User: The target is a DUF427 domain-containing protein from Caulobacteraceae.

Target sequence: MLTPGPDHPITVEPARNRWRARFAGHVIADSDDVLILQEANLAPVVYFPRDDVAMEYMGRSDHVTHCPYKGDATYYTLRMESYVEDDVAWSYESPAEAVARINGRIAFYPDRVEVYEVDDAAVNPKHDREDDAAREDVDAVVQHTDSGAGTSQREHWEPNVEGPGGGLR

Starting minibinder: MKLEPVDKKEELELEEYTVTKYYYEVGDYLIKIHVQKNKKTGRVRVFVYIYDKNKEDVLGPIPLPVRSVEEAIEYLEEFFA

Folding the sequences together gives this model.
Amino acid sequence: MLTPGPDHPITVEPARNRWRARFAGHVIADSDDVLILQEANLAPVVYFPRDDVAMEYMGRSDHVTHCPYKGDATYYTLRMESYVEDDVAWSYESPAEAVARINGRIAFYPDRVEVYEVDDAAVNPKHDREDDAAREDVDAVVQHTDSGAGTSQREHWEPNVEGPGGGLR
Amino acid sequence: MKLEPVDKKEELELEEYTVTKYYYEVGDYLIKIHVQKNKKTGRVRVFVYIYDKNKEDVLGPIPLPVRSVEEAIEYLEEFFA
Repeated sequence: MLTPGPDHPITVEPARNRWRARFAGHVIADSDDVLILQEANLAPVVYFPRDDVAMEYMGRSDHVTHCPYKGDATYYTLRMESYVEDDVAWSYESPAEAVARINGRIAFYPDRVEVYEVDDAAVNPKHDREDDAAREDVDAVVQHTDSGAGTSQREHWEPNVEGPGGGLR
Repeated sequence: MKLEPVDKKEELELEEYTVTKYYYEVGDYLIKIHVQKNKKTGRVRVFVYIYDKNKEDVLGPIPLPVRSVEEAIEYLEEFFA
């Protein structure tokens, strides 16, 4: 394993704010205890505690990659009823010592899963001037739980999986 | 309004977690409360799914500031009251 240094710096720091991951309109991770990994000139990566991820939707895949600084990453396919996104998340379950703090945490590719900060100062006043009273009750619950920084309860998601057995065997 | 239990309880065994799924109805909504328990530490995370039975809309896992089914029900009954 290579050791981080001035030529290839790696830092791991707690985030200041709450972070969430959203896929197909659903919040699948939510934590005030994420770590931000910054590596050299690469984009920062948000690592969620495994306990703060809805792990029932995370299927371990056969895909493995190796980082000479971080170790071996195992990958997960995100599988919801009508949506499958292969190898969209990863975890270092035996990380190198320099990044030991990310052990077992889950990270997502941000171009396929929306990963975002929650603005704690905003109660997120997103309410739709909708014509559905029943949905108003649901919106109140969502607003109260502070789930709304980018979530869209009114957003219509189209399935991205076609074929026999949208659910797995 | 009271959340009415559906006589259905499911348990899913993952490698590191158990997930217990509870079902309730209120008005036109089906409420699924998923309790994810870390088998080693006992830490609990509660996820809530709310389905509109008439429109097939789904609110995915919603983080509630609760740590048990009883707390989740209490929280939700105030909003449906």

Reply: All structures and binding outcomes here are computed predictions, not measurements.

User: What do the binder substitutions K21L and Q36V do?

Reply: Lys21 forms a salt bridge with target Glu56, and Gln36 hydrogen-bonds to the target backbone at Val53 and Met55. Predicted affinity decreases sharply, so the start remains the baseline. No reliable pose emerges, probably because hydrocarbon side chains cannot make these polar bonds.

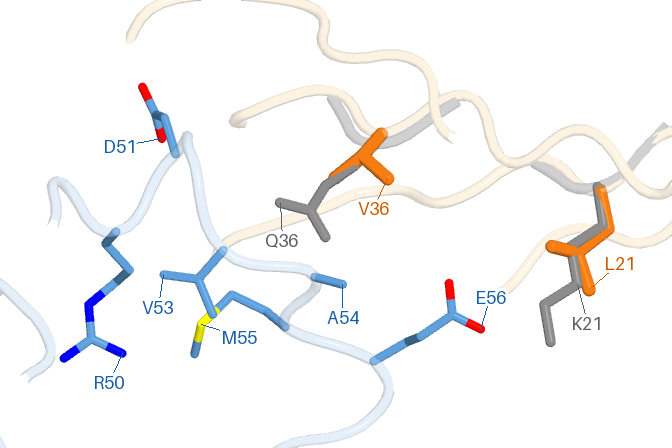
Q36V and K21L overlaid on the earlier pose near target Val53, Met55 and Glu56, with old side chains gray, new ones orange and target residues blue. These views use one predicted model apiece and draw its polar contacts as dashes; the text counts only contacts that most of the models share.

User: What about L12H with Y17E?

Reply: Leu12 rests against target Glu56, while Tyr17 lies against target Arg50, Asp51 and Met55, hydrogen-bonding to the first two. The design scores far below the baseline and cannot be placed with confidence. Losing the ring and putting an acid beside Asp51 may both hurt, though His12 could contribute.

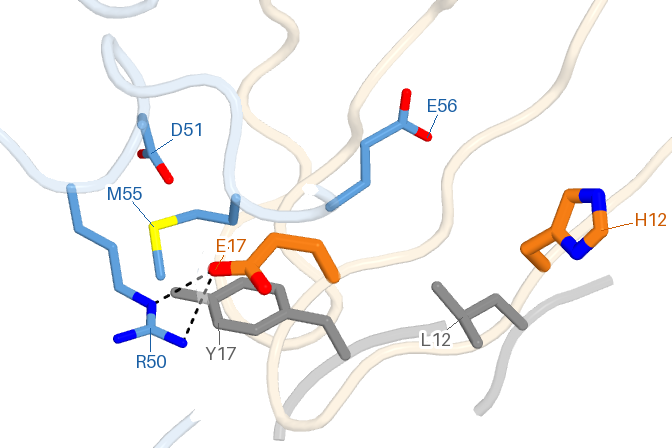
Y17E and L12H with target Arg50, Asp51, Met55 and Glu56.

User: And L30E with P65T?

Reply: Neither original residue touches the target steadily. The pair is expected to enhance affinity and becomes the baseline. In a shifted pose, Thr65 meets target Arg18 and hydrogen-bonds to target Asp30 and, through its own backbone, Asn124. Threonine offers hydrogen-bond donors that proline lacks, a plausible benefit. Binder Glu30 makes no lasting contact, but its effect is not separated.

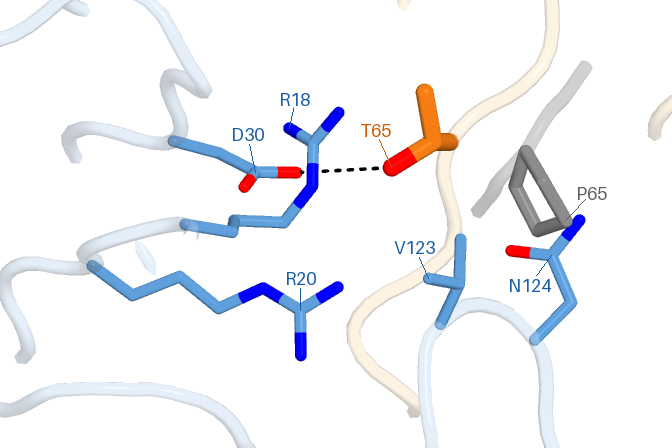
P65T with target Arg18, Asp30 and Asn124.

User: How do N38F and L59E fare?

Reply: Asn38 hydrogen-bonds to target Asp51, and Leu59 now leans on target Arg154. This design is predicted to bind far more weakly and is dropped. Its pose is uncertain, but phenylalanine cannot keep that hydrogen bond, and a charge at position 59 may be costly.

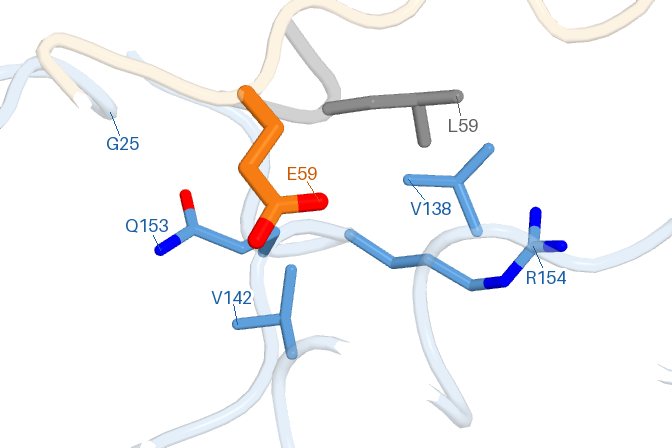
L59E overlaid on the earlier pose near target Val138, Val142 and Arg154.

User: What happens with L59T and F79Q?

Reply: Leu59 touches target Arg154, and Phe79, in the binder's helix, touches target His127. Predicted affinity is about unchanged, and the baseline stays. The pose shifts and neither new residue holds a contact, suggesting that these hydrophobic side chains are dispensable here.

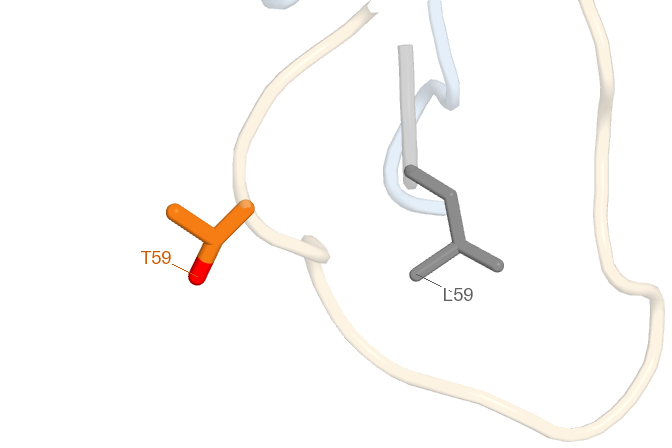
L59T, with the old binder overlaid on the new pose.

User: What about Y17W and T65L?

Reply: Tyr17 hydrogen-bonds to target Arg50 and Asp51, and Thr65 to target Asp30 and Asn124. The substitutions are expected to reduce affinity greatly and are not kept. No dependable pose is found. Each replaces a hydroxyl-bearing side chain with a bulkier one, so either could disrupt a polar fit.

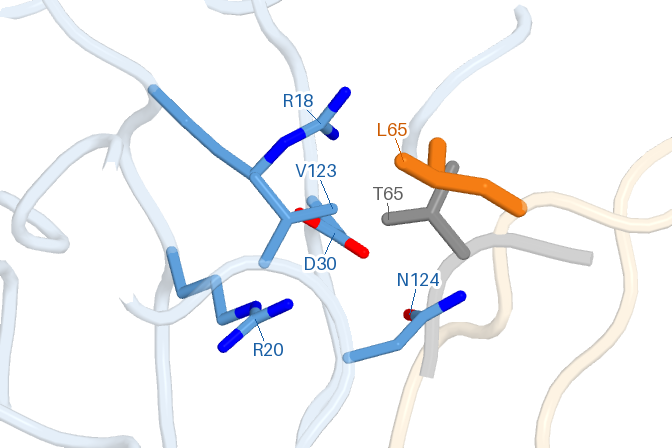
T65L overlaid on the earlier pose near target Arg18, Asp30 and Asn124.

User: And F47M with E56R?

Reply: Phe47 sits against target Val53 and Ala54, while the binder's Glu56 has no stable partner on the target. The design scores below the baseline and is set aside. Met47 touches target Val27 instead, Arg56 stays unengaged, and binder Arg45 loses its salt bridge to target Asp52. Flexible methionine may fill this hydrophobic patch less well than a ring.

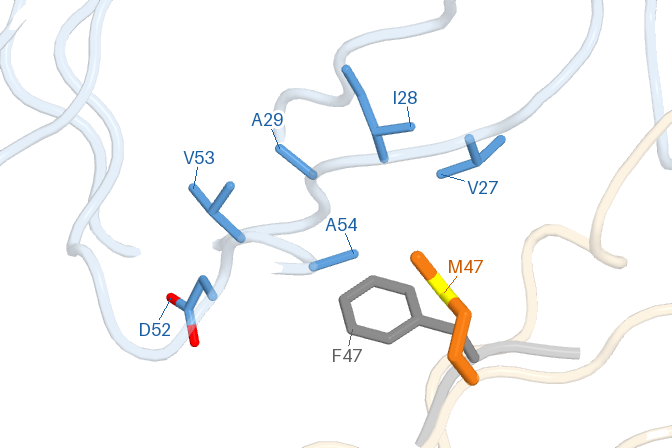
F47M with target Val27, Val53 and Ala54.

User: What do K8E and R45K do?

Reply: Lys8 has no steady contact. Arg45 forms salt bridges with target Asp30 and Asp52 but lies near the target's positive Arg18. Predicted affinity increases, making this the baseline. The pose shifts, with Lys45 keeping the Asp30 bridge, still near Arg18, and Glu8 unengaged. These contacts do not explain the gain.

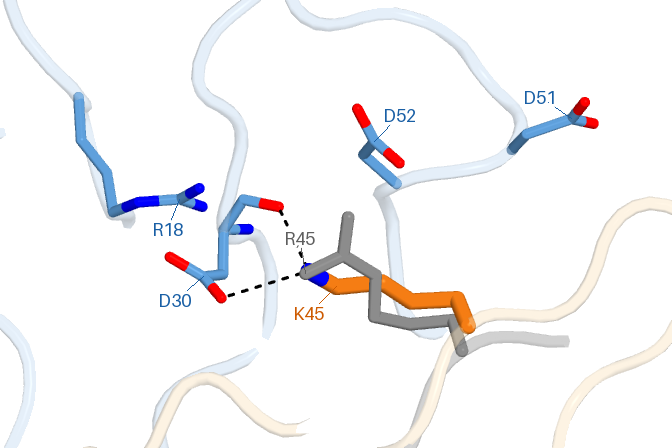
R45K with target Arg18, Asp30 and Asp52.

User: How about P63T and F79Y?

Reply: Pro63 rests on target Arg20 and Thr145, and Phe79 on target His127 and Val138. The design scores level with the baseline, which stands. As the binder shifts, Thr63 meets target Val27 and Tyr79 grazes target Asp139, so this region seems adaptable.

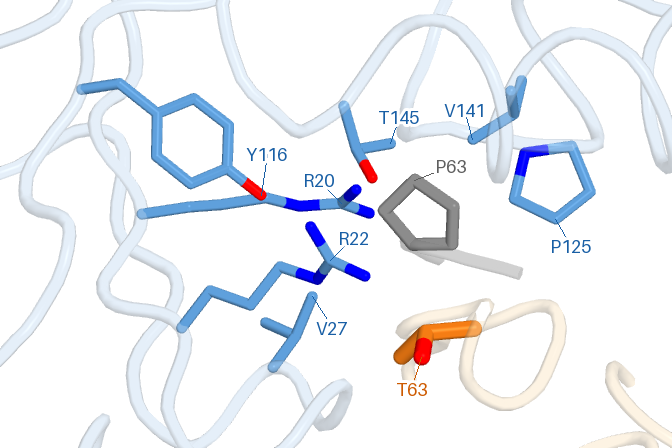
P63T with target Arg20, Val27 and Thr145.

User: What if F79Y comes with Q36K?

Reply: Gln36 bonds to the target backbone at Val53 and Met55, and Phe79 touches target His127 and Val138. Weaker binding is predicted, so neither is kept. In the altered pose, Lys36 bonds to the backbone of target Asp51 and Val53, Tyr79 engages target His144, and binder Lys21 loses its bridge to target Glu56. Since the previous design tolerates F79Y, Q36K is the likelier cause.

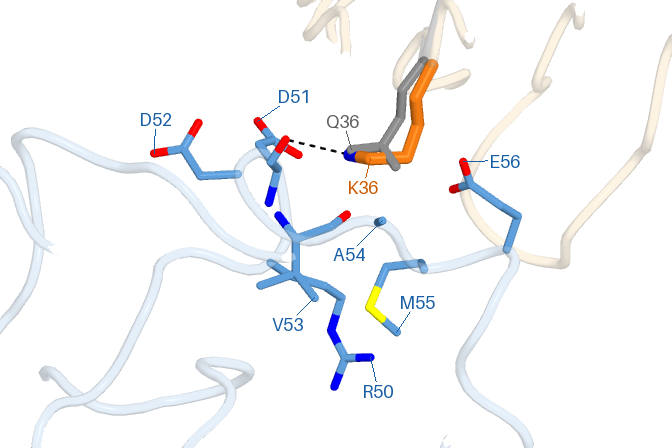
Q36K near target Asp51, Val53 and Met55, with the old binder overlaid on the new pose.

User: And H34N with N54R?

Reply: His34 hydrogen-bonds to target Glu56, and Asn54 has no regular contact. Predicted affinity holds roughly steady, leaving the baseline in place. Asn34 preserves the bond, which probably explains the tolerance, and Arg54 only brushes target Glu136.

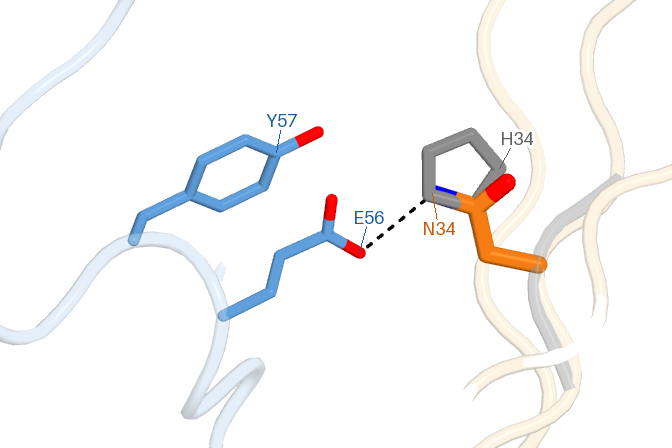
H34N with target Glu56 and Tyr57.

User: What comes of D52L and I62P?

Reply: Binder Asp52 makes no lasting contact, while Ile62 lies against target Pro125 and Val138. The design scores about the same and is not adopted. Leu52 stays unengaged and Pro62 skims target Arg20. The pose moves, and binder Val58 replaces Pro61 against target Gly25 and His26, perhaps offsetting the losses.

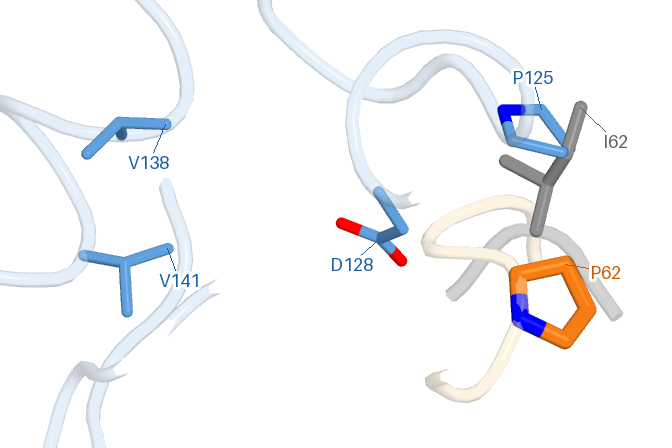
I62P with target Pro125, Val138 and Val141.

User: What about N54E and Y75F?

Reply: Asn54 has no steady partner, and Tyr75 touches target Asn124 and Pro125, hydrogen-bonding to the latter's backbone. Little change in affinity is expected, and the baseline carries on. Glu54 finds no partner, while Phe75 still meets Pro125 in a shifted pose, suggesting that the hydroxyl is optional.

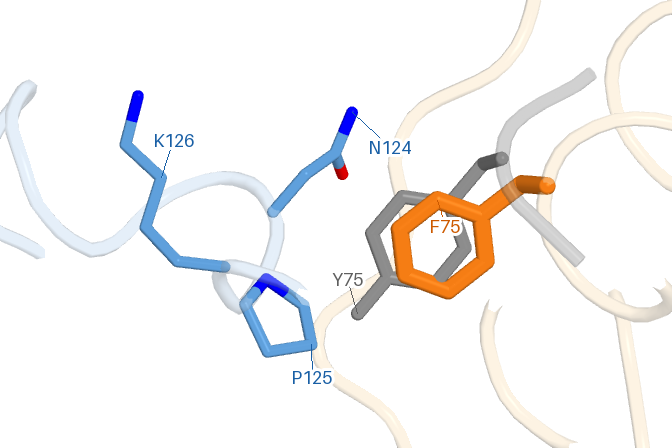
Y75F with target Asn124, Pro125 and Lys126.

User: How do F47A and G60S fare?

Reply: Phe47 nestles against target Ile28, Val53 and Ala54, while Gly60 just reaches target Gly25 and Val142. Predicted affinity decreases, and the pair is discarded. The binder shifts, with Ser60 touching target His144 and Ala47 holding no contact. As with methionine, losing the ring is a likely cause, though neither design isolates it.

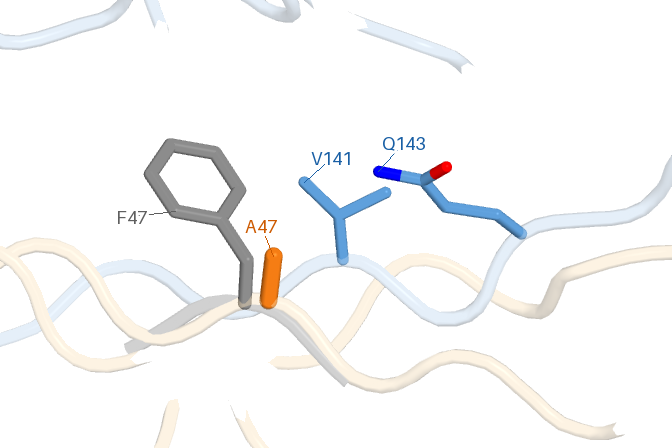
F47A with target Val141 and Gln143, the old binder overlaid on the new pose.

User: And V19N with Q36H?

Reply: Val19 sits against target Glu56, and Gln36 bonds to the backbone of target Val53 and Met55. This design scores far below the baseline, which is retained. There is no trustworthy pose to inspect. Histidine may not match glutamine's reach and bonding geometry, and Asn19 may add to the loss.

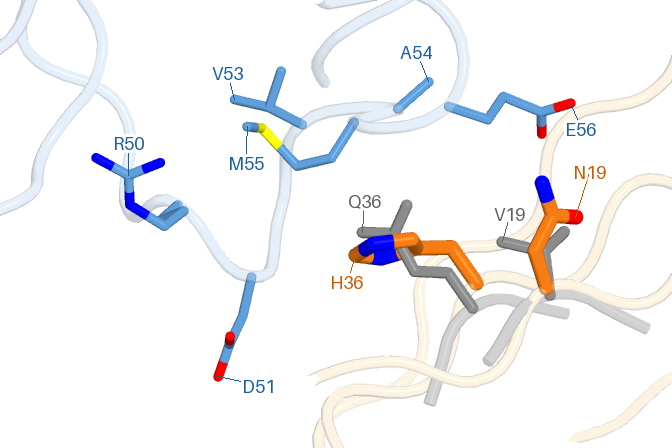
Q36H and V19N overlaid on the earlier pose near target Val53, Met55 and Glu56.

User: What do K32H and P61S do?

Reply: Lys32 has no stable contact, and Pro61 rests on target Gly25 and His26. The design is predicted to bind more tightly and becomes the baseline. His32 lies against target Arg169, which gains a salt bridge with binder Glu30. Ser61 hydrogen-bonds to the target backbone at Gly25 and Val27, and through its own backbone to target Gln153. Serine's hydroxyl and free amide probably suit this surface, but either substitution could drive the gain.

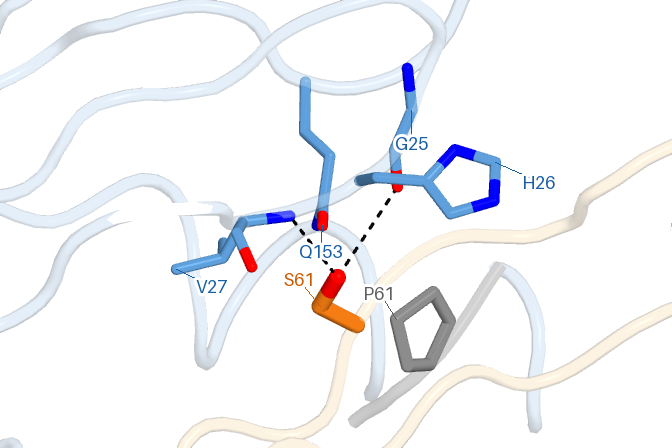
P61S with target Gly25, His26, Val27 and Gln153.

User: Which design is best overall?

Reply: The current baseline, carrying K8E, L30E, K32H, R45K, P61S and P65T, scores far above the start and has a confidently predicted interface.

Its sequence: MKLEPVDEKEELELEEYTVTKYYYEVGDYEIHIHVQKNKKTGRVKVFVYIYDKNKEDVLGSIPLTVRSVEEAIEYLEEFFA

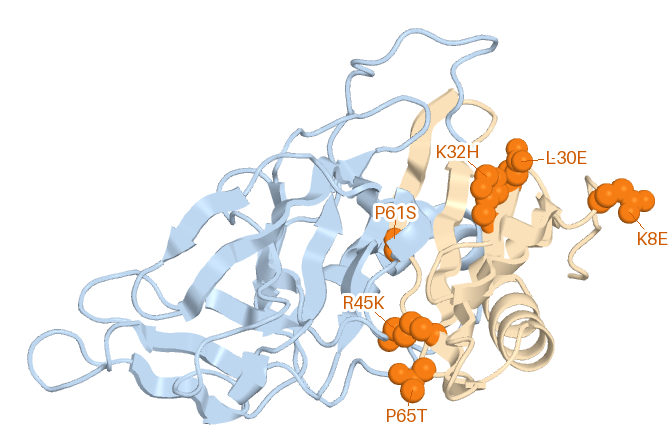
The final complex, with the target pale blue, the binder pale orange and side chains that differ from the start as orange spheres.

User: What does this target want from a binder?

Reply: The predictions favor precise polar contacts from the binder's strands to the target stretch from Arg50 to Glu56. That means Tyr17 and Gln36 bonding to the target backbone, Asn38 to target Asp51, and Lys21 and a donor at 34, histidine or asparagine, to target Glu56. They also favor an aromatic Phe47 against target Ile28, Val53 and Ala54.

Further gains accompany small hydroxyl residues in place of prolines at binder positions 61 and 65, Lys45 beside target Asp30, and binder Glu30 and His32 around target Arg169. Because substitutions come in pairs, these individual roles are inferences.

Binder positions 54, 62, 63, 75 and 79 appear tolerant. The predictions argue against replacing Tyr17 or Gln36, removing the ring at 47, or putting hydrophobic residues where binder positions 21, 38 and 65 make polar bonds.